# Designing a minibinder against ZapB

The target was cell division protein ZapB from Flavobacteriia.

Target sequence: MNQALQLSENVRRKLEQLLERYDALKAENAALKSALSEIKADNERLKVENGDLEEQLRQARMAGALRGSDEGAVEETKSTLAELVREIDKCIALLNA

Starting binder sequence: SSAKKEFYDEFKEPFKELERAMKRVDKKLEELKKALERLKKSPSPSPSGKEKIKEVEEAIAHLERLRRRVERLMKIVRDSMAS

Predicted starting complex, target first:
């Protein structure tokens, strides 16, 4: 009865192929997760850096306007200081909640 | 000079308000840093415990960025008035 031996060998070969495919998919999944983690970290770093550069640009413009004795620059600077106080208090209120 | 004193007087009250806000930031930062130390000394193996530590660390980083923003702006104003 050679059919039983052929079926057993066919099942074993299919299991080996399945395990090989499973291992390949597992490796690809791990690689994709690692790449996604790196991209997310880079995105967050770039967001922080962009925000800092925008702030530096605003500060440079403010410094130039104040040095030039621009009458509007004093009022704009006072408005910016008041906005910072509100932003601080909003942040602390959210953290207390 | 008289013009320099008038510019300083224009910022006197806004600076006082900002200094008071900075004291609130420093107090909150101290609270968060103490909370972080307690969480790290008694680490929970659960994902909930690790997520709480991350939340506290992110809050500290956010407040420290705000503090640096304020400190830089106040320095700009003072330096511009001293010229």
């Amino acid at each position: 009865m050679n059919q039983a031996l052929q079926l057993s060998e066919n099942v074993r070969r299919k299991l080996e192929q399945l395990l090989e495919r499973y291992d390949a998919l597992k490796a690809e999944n791990a690689a994709l997760k690692s790449a996604l983690s790196e991209i997310k970290a880079d995105n967050e770093r770039l967001k922080v850096e962009n925000g800092d550069l925008e702030e530096q640009l605003r500060q440079a413009r403010m410094a130039g306007a104040l040095r030039g004795s621009d009458e509007g620059a004093v009022e704009e600077t006072k408005s910016t200081l008041a906005e910072l106080v509100r932003e601080i208090d909003k942040c602390i209120a959210l953290l207390n909640a | 000079s008289s013009a320099k004193k008038e510019f300083y007087d224009e910022f006197k009250e806004p600076f006082k308000e900002l200094e008071r806000a900075m004291k609130r930031v420093d107090k909150k930062l101290e609270e968060l840093k103490k909370a972080l130390e307690r969480l790290k000394k008694s680490p929970s193996p659960s994902p909930s415990g690790k997520e709480k530590i991350k939340e506290v660390e992110e809050a500290i980083a956010h407040l420290e960025r705000l503090r640096r923003r304020v400190e830089r702006l106040m320095k700009i104003v003072r330096d511009s008035m001293a010229s």

All structures and binding effects described here were computed, not measured, and may be mistaken.

## Step 1

The binder changes Phe15Leu/Ala59Glu/Leu66Ile were predicted to boost binding. On the binder's second helix, Ile66 still touched target Cys91 but traded Glu87 for Ile88, a more natural partner for a hydrophobic side chain. Glu59 lay against target Leu95, as alanine had, while Leu15 on the first helix gave up target Leu81. The new hydrophobic pairing may have helped, although no change was tested alone. This variant became the current lead.

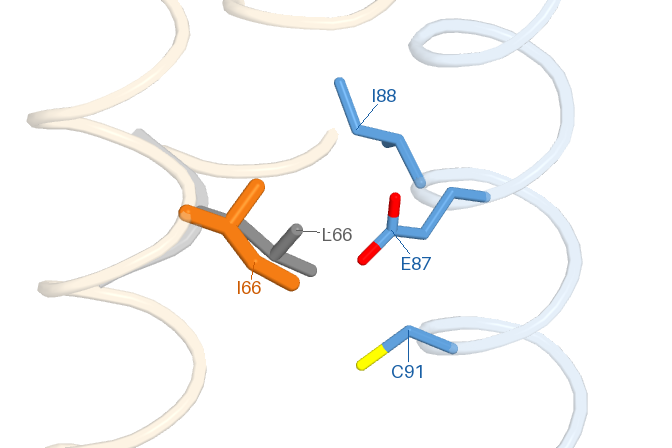
Leu66Ile beside target Glu87, Ile88 and Cys91, with the old side chain in gray, the new one in orange and target residues in blue. Here and below, any dashes link polar atoms that lie close in one sampled model; the description keeps to bonds found in a majority of the models.

## Step 2

Lys4Arg/Val25Ala/Arg65Lys was expected to be a much weaker binder than the current lead. Val25, on the first helix, had rested on target Ile88, which the shorter alanine only grazed. Lys65 lost arginine's contact with target Val48, and neither residue at position 4 engaged the target steadily. Thinner packing at separate sites plausibly contributed, and the changes were dropped.

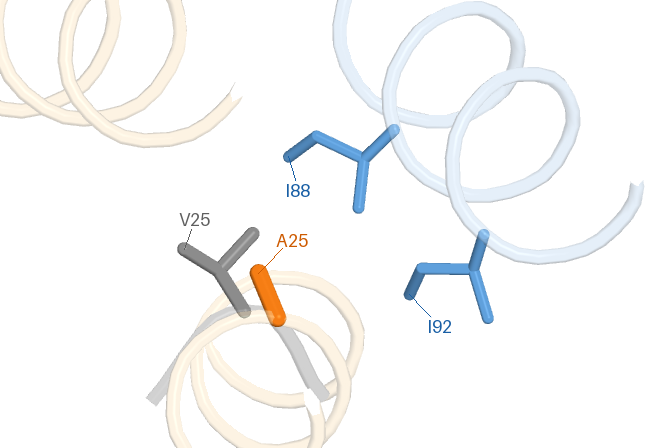
Val25Ala with target Ile88 and Ile92.

## Step 3

Leu18Trp/His62Tyr/Arg69Asn proved far inferior by the score and was rejected. No reliable binding arrangement emerged, so only the old contacts offered clues. Binder Leu18 had sat against target Leu84 and Val85, where tryptophan may have been too bulky. His62 had only brushed target Cys91, whereas Arg69 had formed a salt bridge with target Glu87.

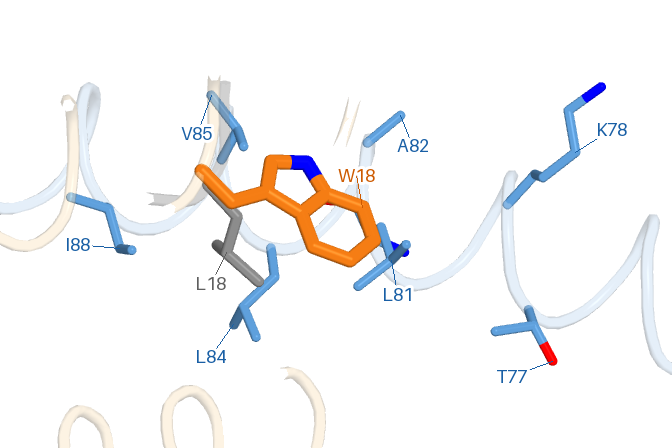
Leu18Trp, overlaid on the earlier design's pose, with target Leu81, Leu84, Val85 and Ile88.

## Step 4

Glu10Asp/Phe11Tyr/Arg65Gln was predicted to destabilize the complex severely. Aspartate kept the negative charge at binder position 10, but the salt bridge to target Lys78 disappeared, perhaps for lack of reach. Tyr11 retained target Val74, Thr77 and Lys78 but not Leu66, and Gln65 lost target Val48. The current lead was kept.

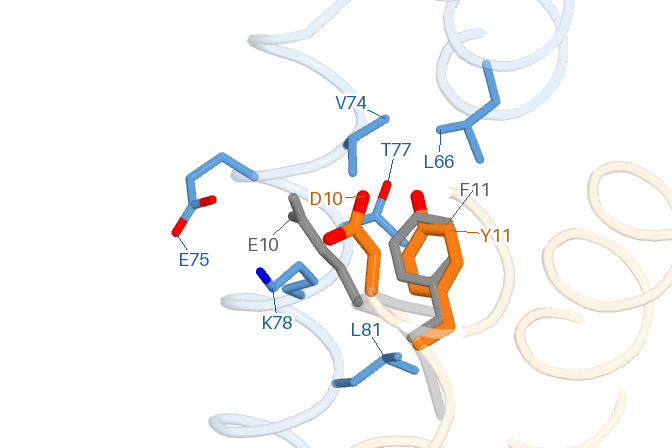
Phe11Tyr/Glu10Asp with target Leu66, Val74, Thr77 and Lys78.

## Step 5

The changes Lys28Gln/Leu63Met/Val70Tyr were expected to hurt badly and were discarded. Gln28 stayed against target Leu95 but lost lysine's hydrogen bond to Asn96. Met63 added target Cys91 to its Leu95 contact. Val70 had packed against target Leu84, yet the larger tyrosine found no stable partner. Contacts also shifted at distant positions, suggesting that the binder had settled differently.

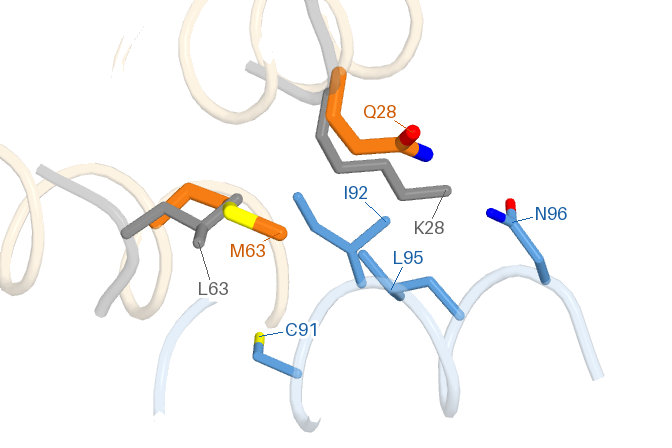
Lys28Gln/Leu63Met with target Cys91, Leu95 and Asn96.

## Step 6

Phe11Tyr/Pro14Ala/Arg69Met was predicted to diminish binding sharply. The complex could not be modelled with confidence, and the current lead stood. Phe11 and Pro14, on the first helix, had covered a largely nonpolar target surface that included Val74 and Leu81. Methionine could not reproduce the polar bonds of binder Arg69 with target Gln59 and Glu87. Which change mattered most remained unclear.

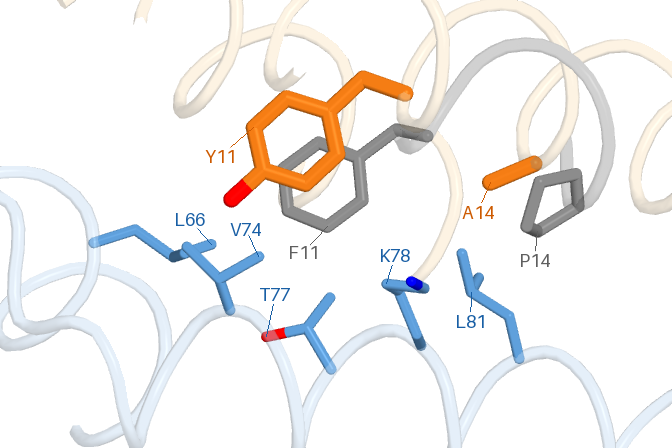
Phe11Tyr/Pro14Ala, superimposed on the earlier design's pose, with target Leu66, Val74, Lys78 and Leu81.

## Step 7

Phe7Gln/Asp9Lys/Ser80Asn was superior by the score and became the current lead. The contacts did not explain the gain. Gln7 touched target Val74 as phenylalanine had, Asn80 kept serine's contact with target Leu66, and position 9 had no lasting partner before or after. Binder position 7 evidently did not require an aromatic ring.

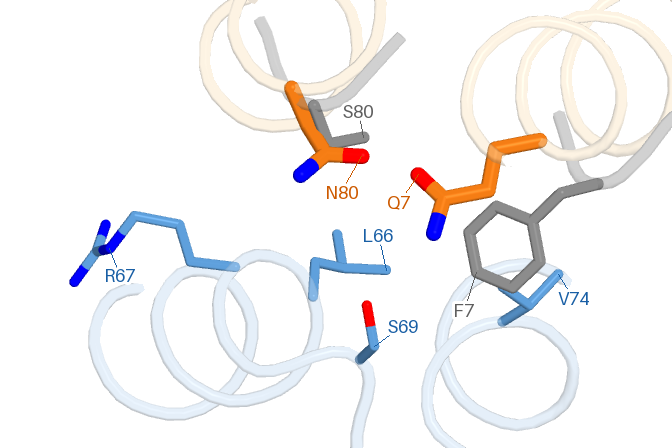
Phe7Gln/Ser80Asn with target Leu66, Arg67, Ser69 and Val74.

## Step 8

A weaker binder was expected from Phe11Ile/Ala21Gln/Lys28Arg, which was set aside. Ile11 reached target Val74 and Thr77 but lost Leu66 and Lys78, consistent with a branched side chain covering less surface than a ring. The neighboring salt bridge from binder Glu10 to target Lys78 also vanished. Gln21 preserved alanine's contacts with target Val85 and Ile88, while Arg28 lacked the hydrogen bond to target Asn96.

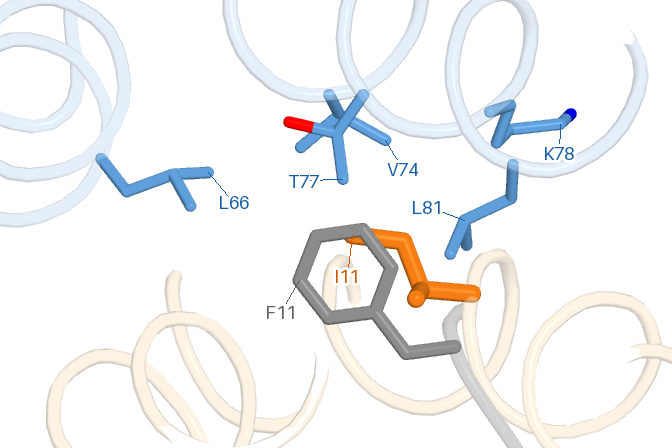
Phe11Ile with target Leu66, Val74, Thr77 and Lys78.

## Step 9

Glu17Asp/Ile66Trp/Ile76Lys was predicted to destabilize the complex greatly. It yielded no trustworthy pose and was abandoned. Binder Ile66 had fitted against target Ile88 and Cys91, and Ile76 against target Gln59 and Ala63. A large ring at the former site or a charge at the latter could have disrupted packing. Glu17 had scarcely reached target Val85.

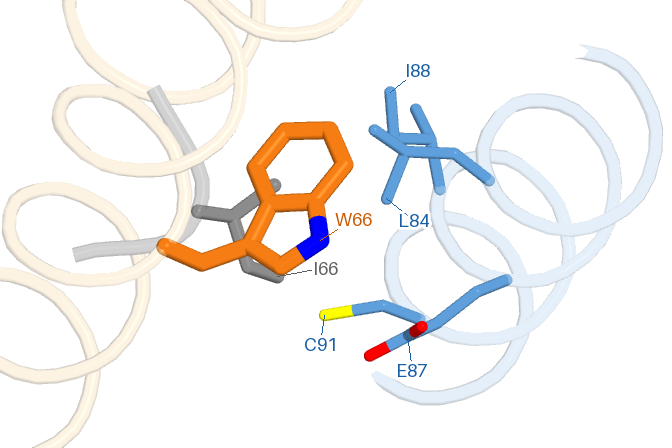
Ile66Trp, placed on the earlier design's pose, with target Leu84, Glu87, Ile88 and Cys91.

## Step 10

Leu32Arg/Val70Ile/Asn80Gln was inferior by the score, leaving the current lead in place. Ile70 touched target Ile88, where valine had touched Leu84, and binder Val25 lost its own contact with Ile88. The extra bulk may therefore have rearranged the packing without improving it. Arg32 lost leucine's marginal contact with target Leu95, and Gln80 still met target Leu66.

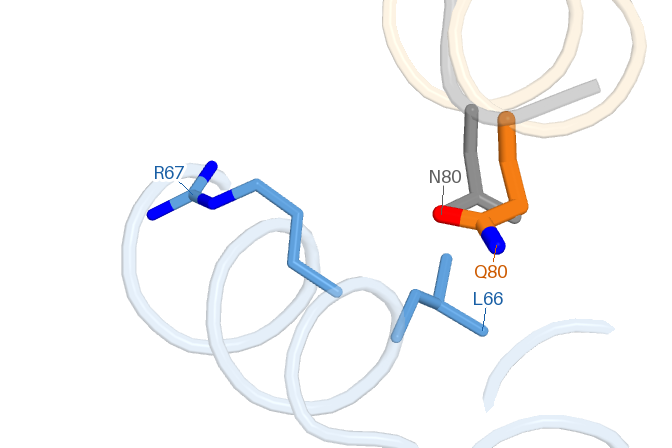
Asn80Gln with target Leu66 and Arg67.

## Step 11

Glu17Asp/Ala21Val/Arg69Lys was expected to hurt and was not retained. Lys69 kept its contacts with target Glu55 and Gln59, but lost the Glu87 salt bridge and lay near the like charge of target Arg58. Asp17 now touched target Val85, while Val21 kept only Ile88. Binder Val25 and Ile66 lost target Ile88 and Cys91, respectively, so both charge placement and packing may have suffered.

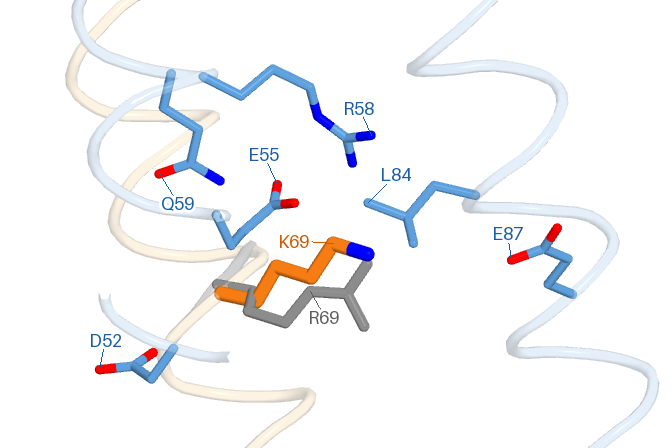
Arg69Lys with target Glu55, Arg58, Gln59 and Glu87.

## Step 12

Predicted binding was greatly diminished by Phe11Gln/Arg24Phe/Asn80Asp, and the variant was dropped. No dependable pose was found. The changes replaced the binder's ring at target Leu66 and Val74 with a polar amide, removed the charge that paired with target Asp89, and introduced a negative charge where Asn80 had met target Leu66. Any of these mismatches could have contributed.

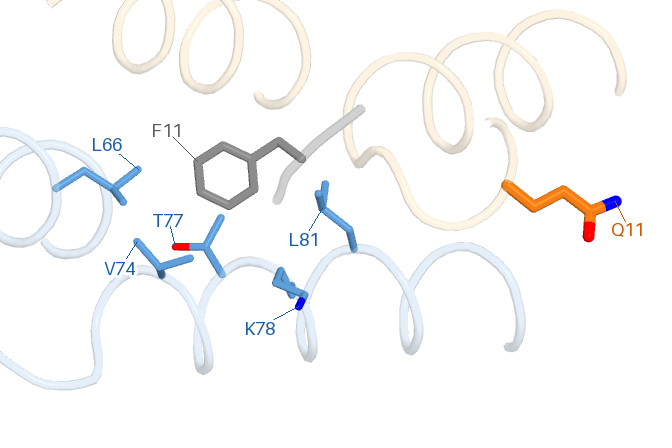
Phe11Gln, overlaid on the earlier design's pose, with target Leu66, Val74, Thr77 and Lys78.

## Step 13

Ala21Lys/Glu59Asp/Arg68Ala was expected to be a weaker binder than the current lead and was rejected. Lys21 kept target Val85 and Ile88 and even added a salt bridge to Asp89. Asp59 still touched target Leu95, and position 68 remained unengaged. However, binder Ile66 lost target Ile88 and binder Leu73 lost target Met62. An exposed salt bridge often contributes little, and this one may not have offset the lost packing.

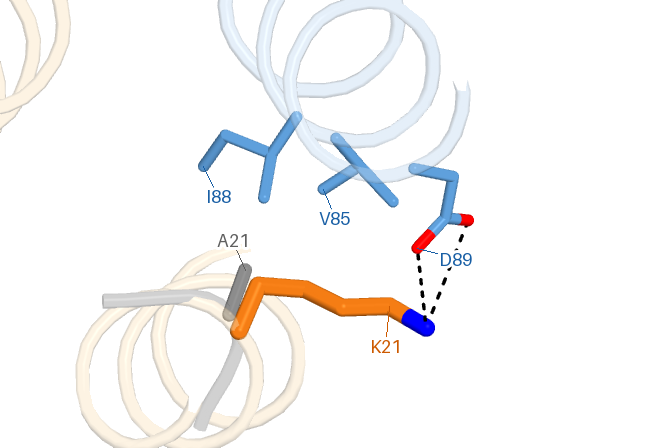
Ala21Lys with target Val85, Ile88 and Asp89.

## Step 14

Phe11Tyr/Arg65Lys/Ile76Leu was predicted to destabilize the complex, so the current lead remained. This time Tyr11 preserved all of phenylalanine's partners, giving no clear reason to blame its hydroxyl. Lys65 again lost target Val48. Leu76 kept target Ala63 but shifted from Gln59 toward Met62 and Leu66, and binder Arg69 lost its backbone hydrogen bond with target Gln59. These disturbances along the second helix offered a possible explanation.

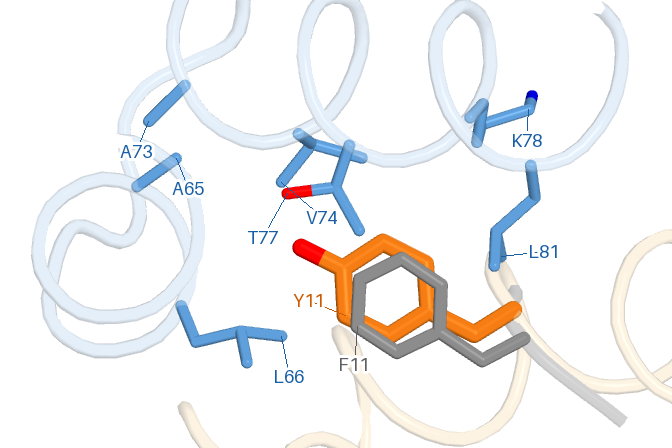
Phe11Tyr with target Leu66, Val74, Thr77 and Lys78.

## Step 15

Gly49Ala/Arg69Asn/Leu73Tyr was predicted to stabilize the complex and became the current lead. On the second helix, Leu73 had touched target Met62 and Leu81. Tyr73 kept Met62, exchanged Leu81 for Glu55, Gln59, Thr80 and Leu84, and hydrogen-bonded to Glu55. Tyrosine appeared well suited to this mixed surface, offering a ring for packing and a hydroxyl for the acid.

Asn69 gave up the salt bridge to target Glu87 but hydrogen-bonded to Glu55 and Gln59. Ala49 made no steady contact, though alanine generally favors a helix more than glycine does. The credit could not be divided, and Arg69Asn had fared poorly with different companions in step 3.

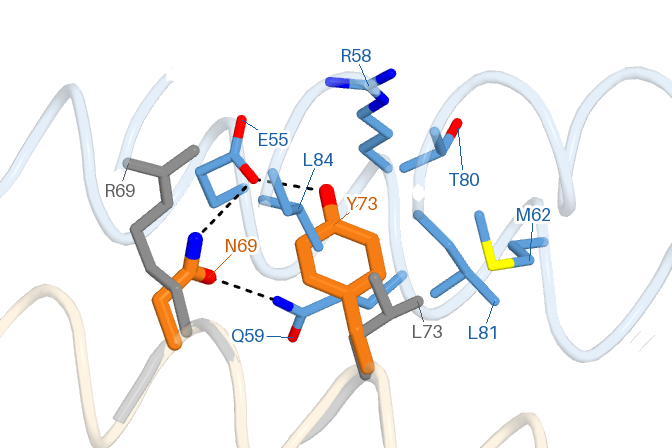
Leu73Tyr/Arg69Asn with target Glu55, Gln59, Met62, Thr80 and Leu84.

## Step 16

Phe11Leu/Val25Ala/Val77Gly was far inferior by the score and was discarded. It could not be placed confidently on the target. Each change shrank a hydrophobic binder side chain: Phe11 at target Leu66 and Val74, Val25 at target Ile88, and Val77 at target Leu81. The combined loss of packing was a plausible cause, and glycine may also have loosened the second helix.

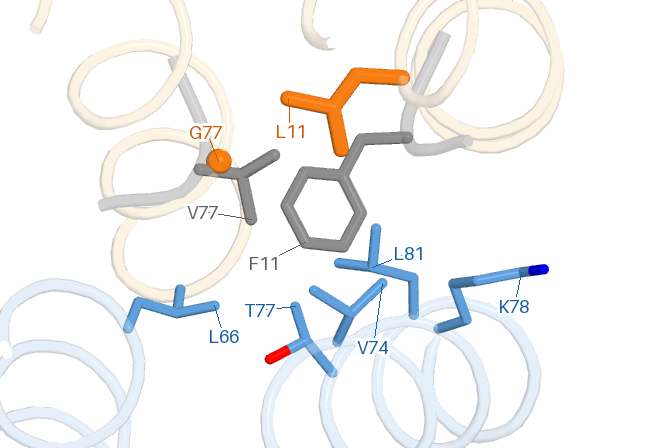
Phe11Leu/Val77Gly, superimposed on the earlier design's pose, with target Leu66, Val74 and Leu81.

## Step 17

Lys4Arg/Pro14Leu/Asn69Arg was expected to be a far weaker binder and was not adopted. Arg69 formed salt bridges with target Glu55 and Glu87, but lost the hydrogen bonds to Gln59 and approached the positive Arg58. Arg4 lost lysine's hydrogen bond to the backbone of target Arg67, while Leu14 added target Ala82 to proline's contacts. With Tyr73 present, the compact asparagine may have suited the site better, although the other changes clouded the comparison.

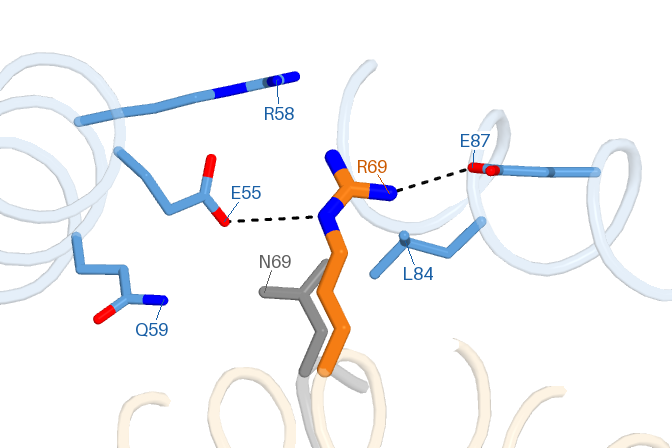
Asn69Arg with target Glu55, Arg58, Gln59 and Glu87.

## The final design and the target's preferences

The best design came from step 15 and combined the changes of steps 1, 7 and 15. It was far superior to the start by the score, and its interface was predicted with confidence.

Final binder sequence: SSAKKEQYKEFKEPLKELERAMKRVDKKLEELKKALERLKKSPSPSPSAKEKIKEVEEEIAHLERIRRNVERYMKIVRDNMAS

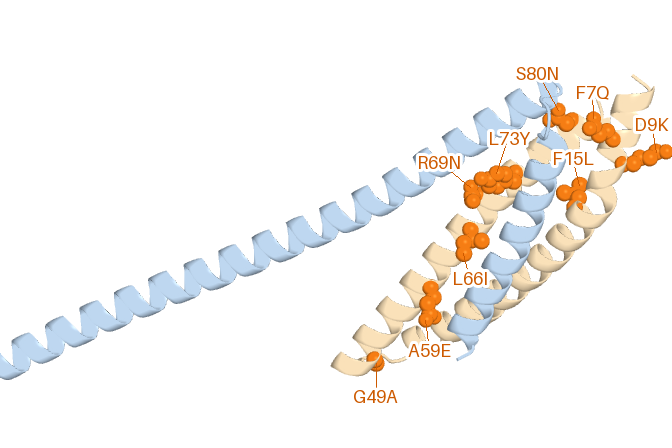
The final complex, with the target in pale blue, the binder in pale orange and side chains that differed from the start as orange spheres.

The predictions favored a nonpolar strip along the binder's first helix: Phe11 against target Leu66 and Val74, Pro14 at Leu81, Leu18 at Leu84 and Val85, and Ala21 and Val25 at Ile88. Charged binder residues bordered it, with Glu10 meeting target Lys78, Arg24 meeting Asp89 and Lys28 meeting Asn96.

On the second helix, they favored moderately sized hydrophobic residues at 63, 66, 76 and 77, against target Leu95, Cys91, Met62 and Leu81, respectively. Binder Asn69 and Tyr73 supplied hydrogen bonds to the polar patch at target Glu55 and Gln59, flanked by binder Arg72 at target Asp52 and binder Arg65 at target Val48.

The predictions disfavored variants that replaced Phe11 or Arg65, shrank Val25, or put bulky rings at binder positions 18, 66 or 70, although these changes always came with others. Added salt bridges did not ensure better predicted binding when existing packing or hydrogen bonds were lost.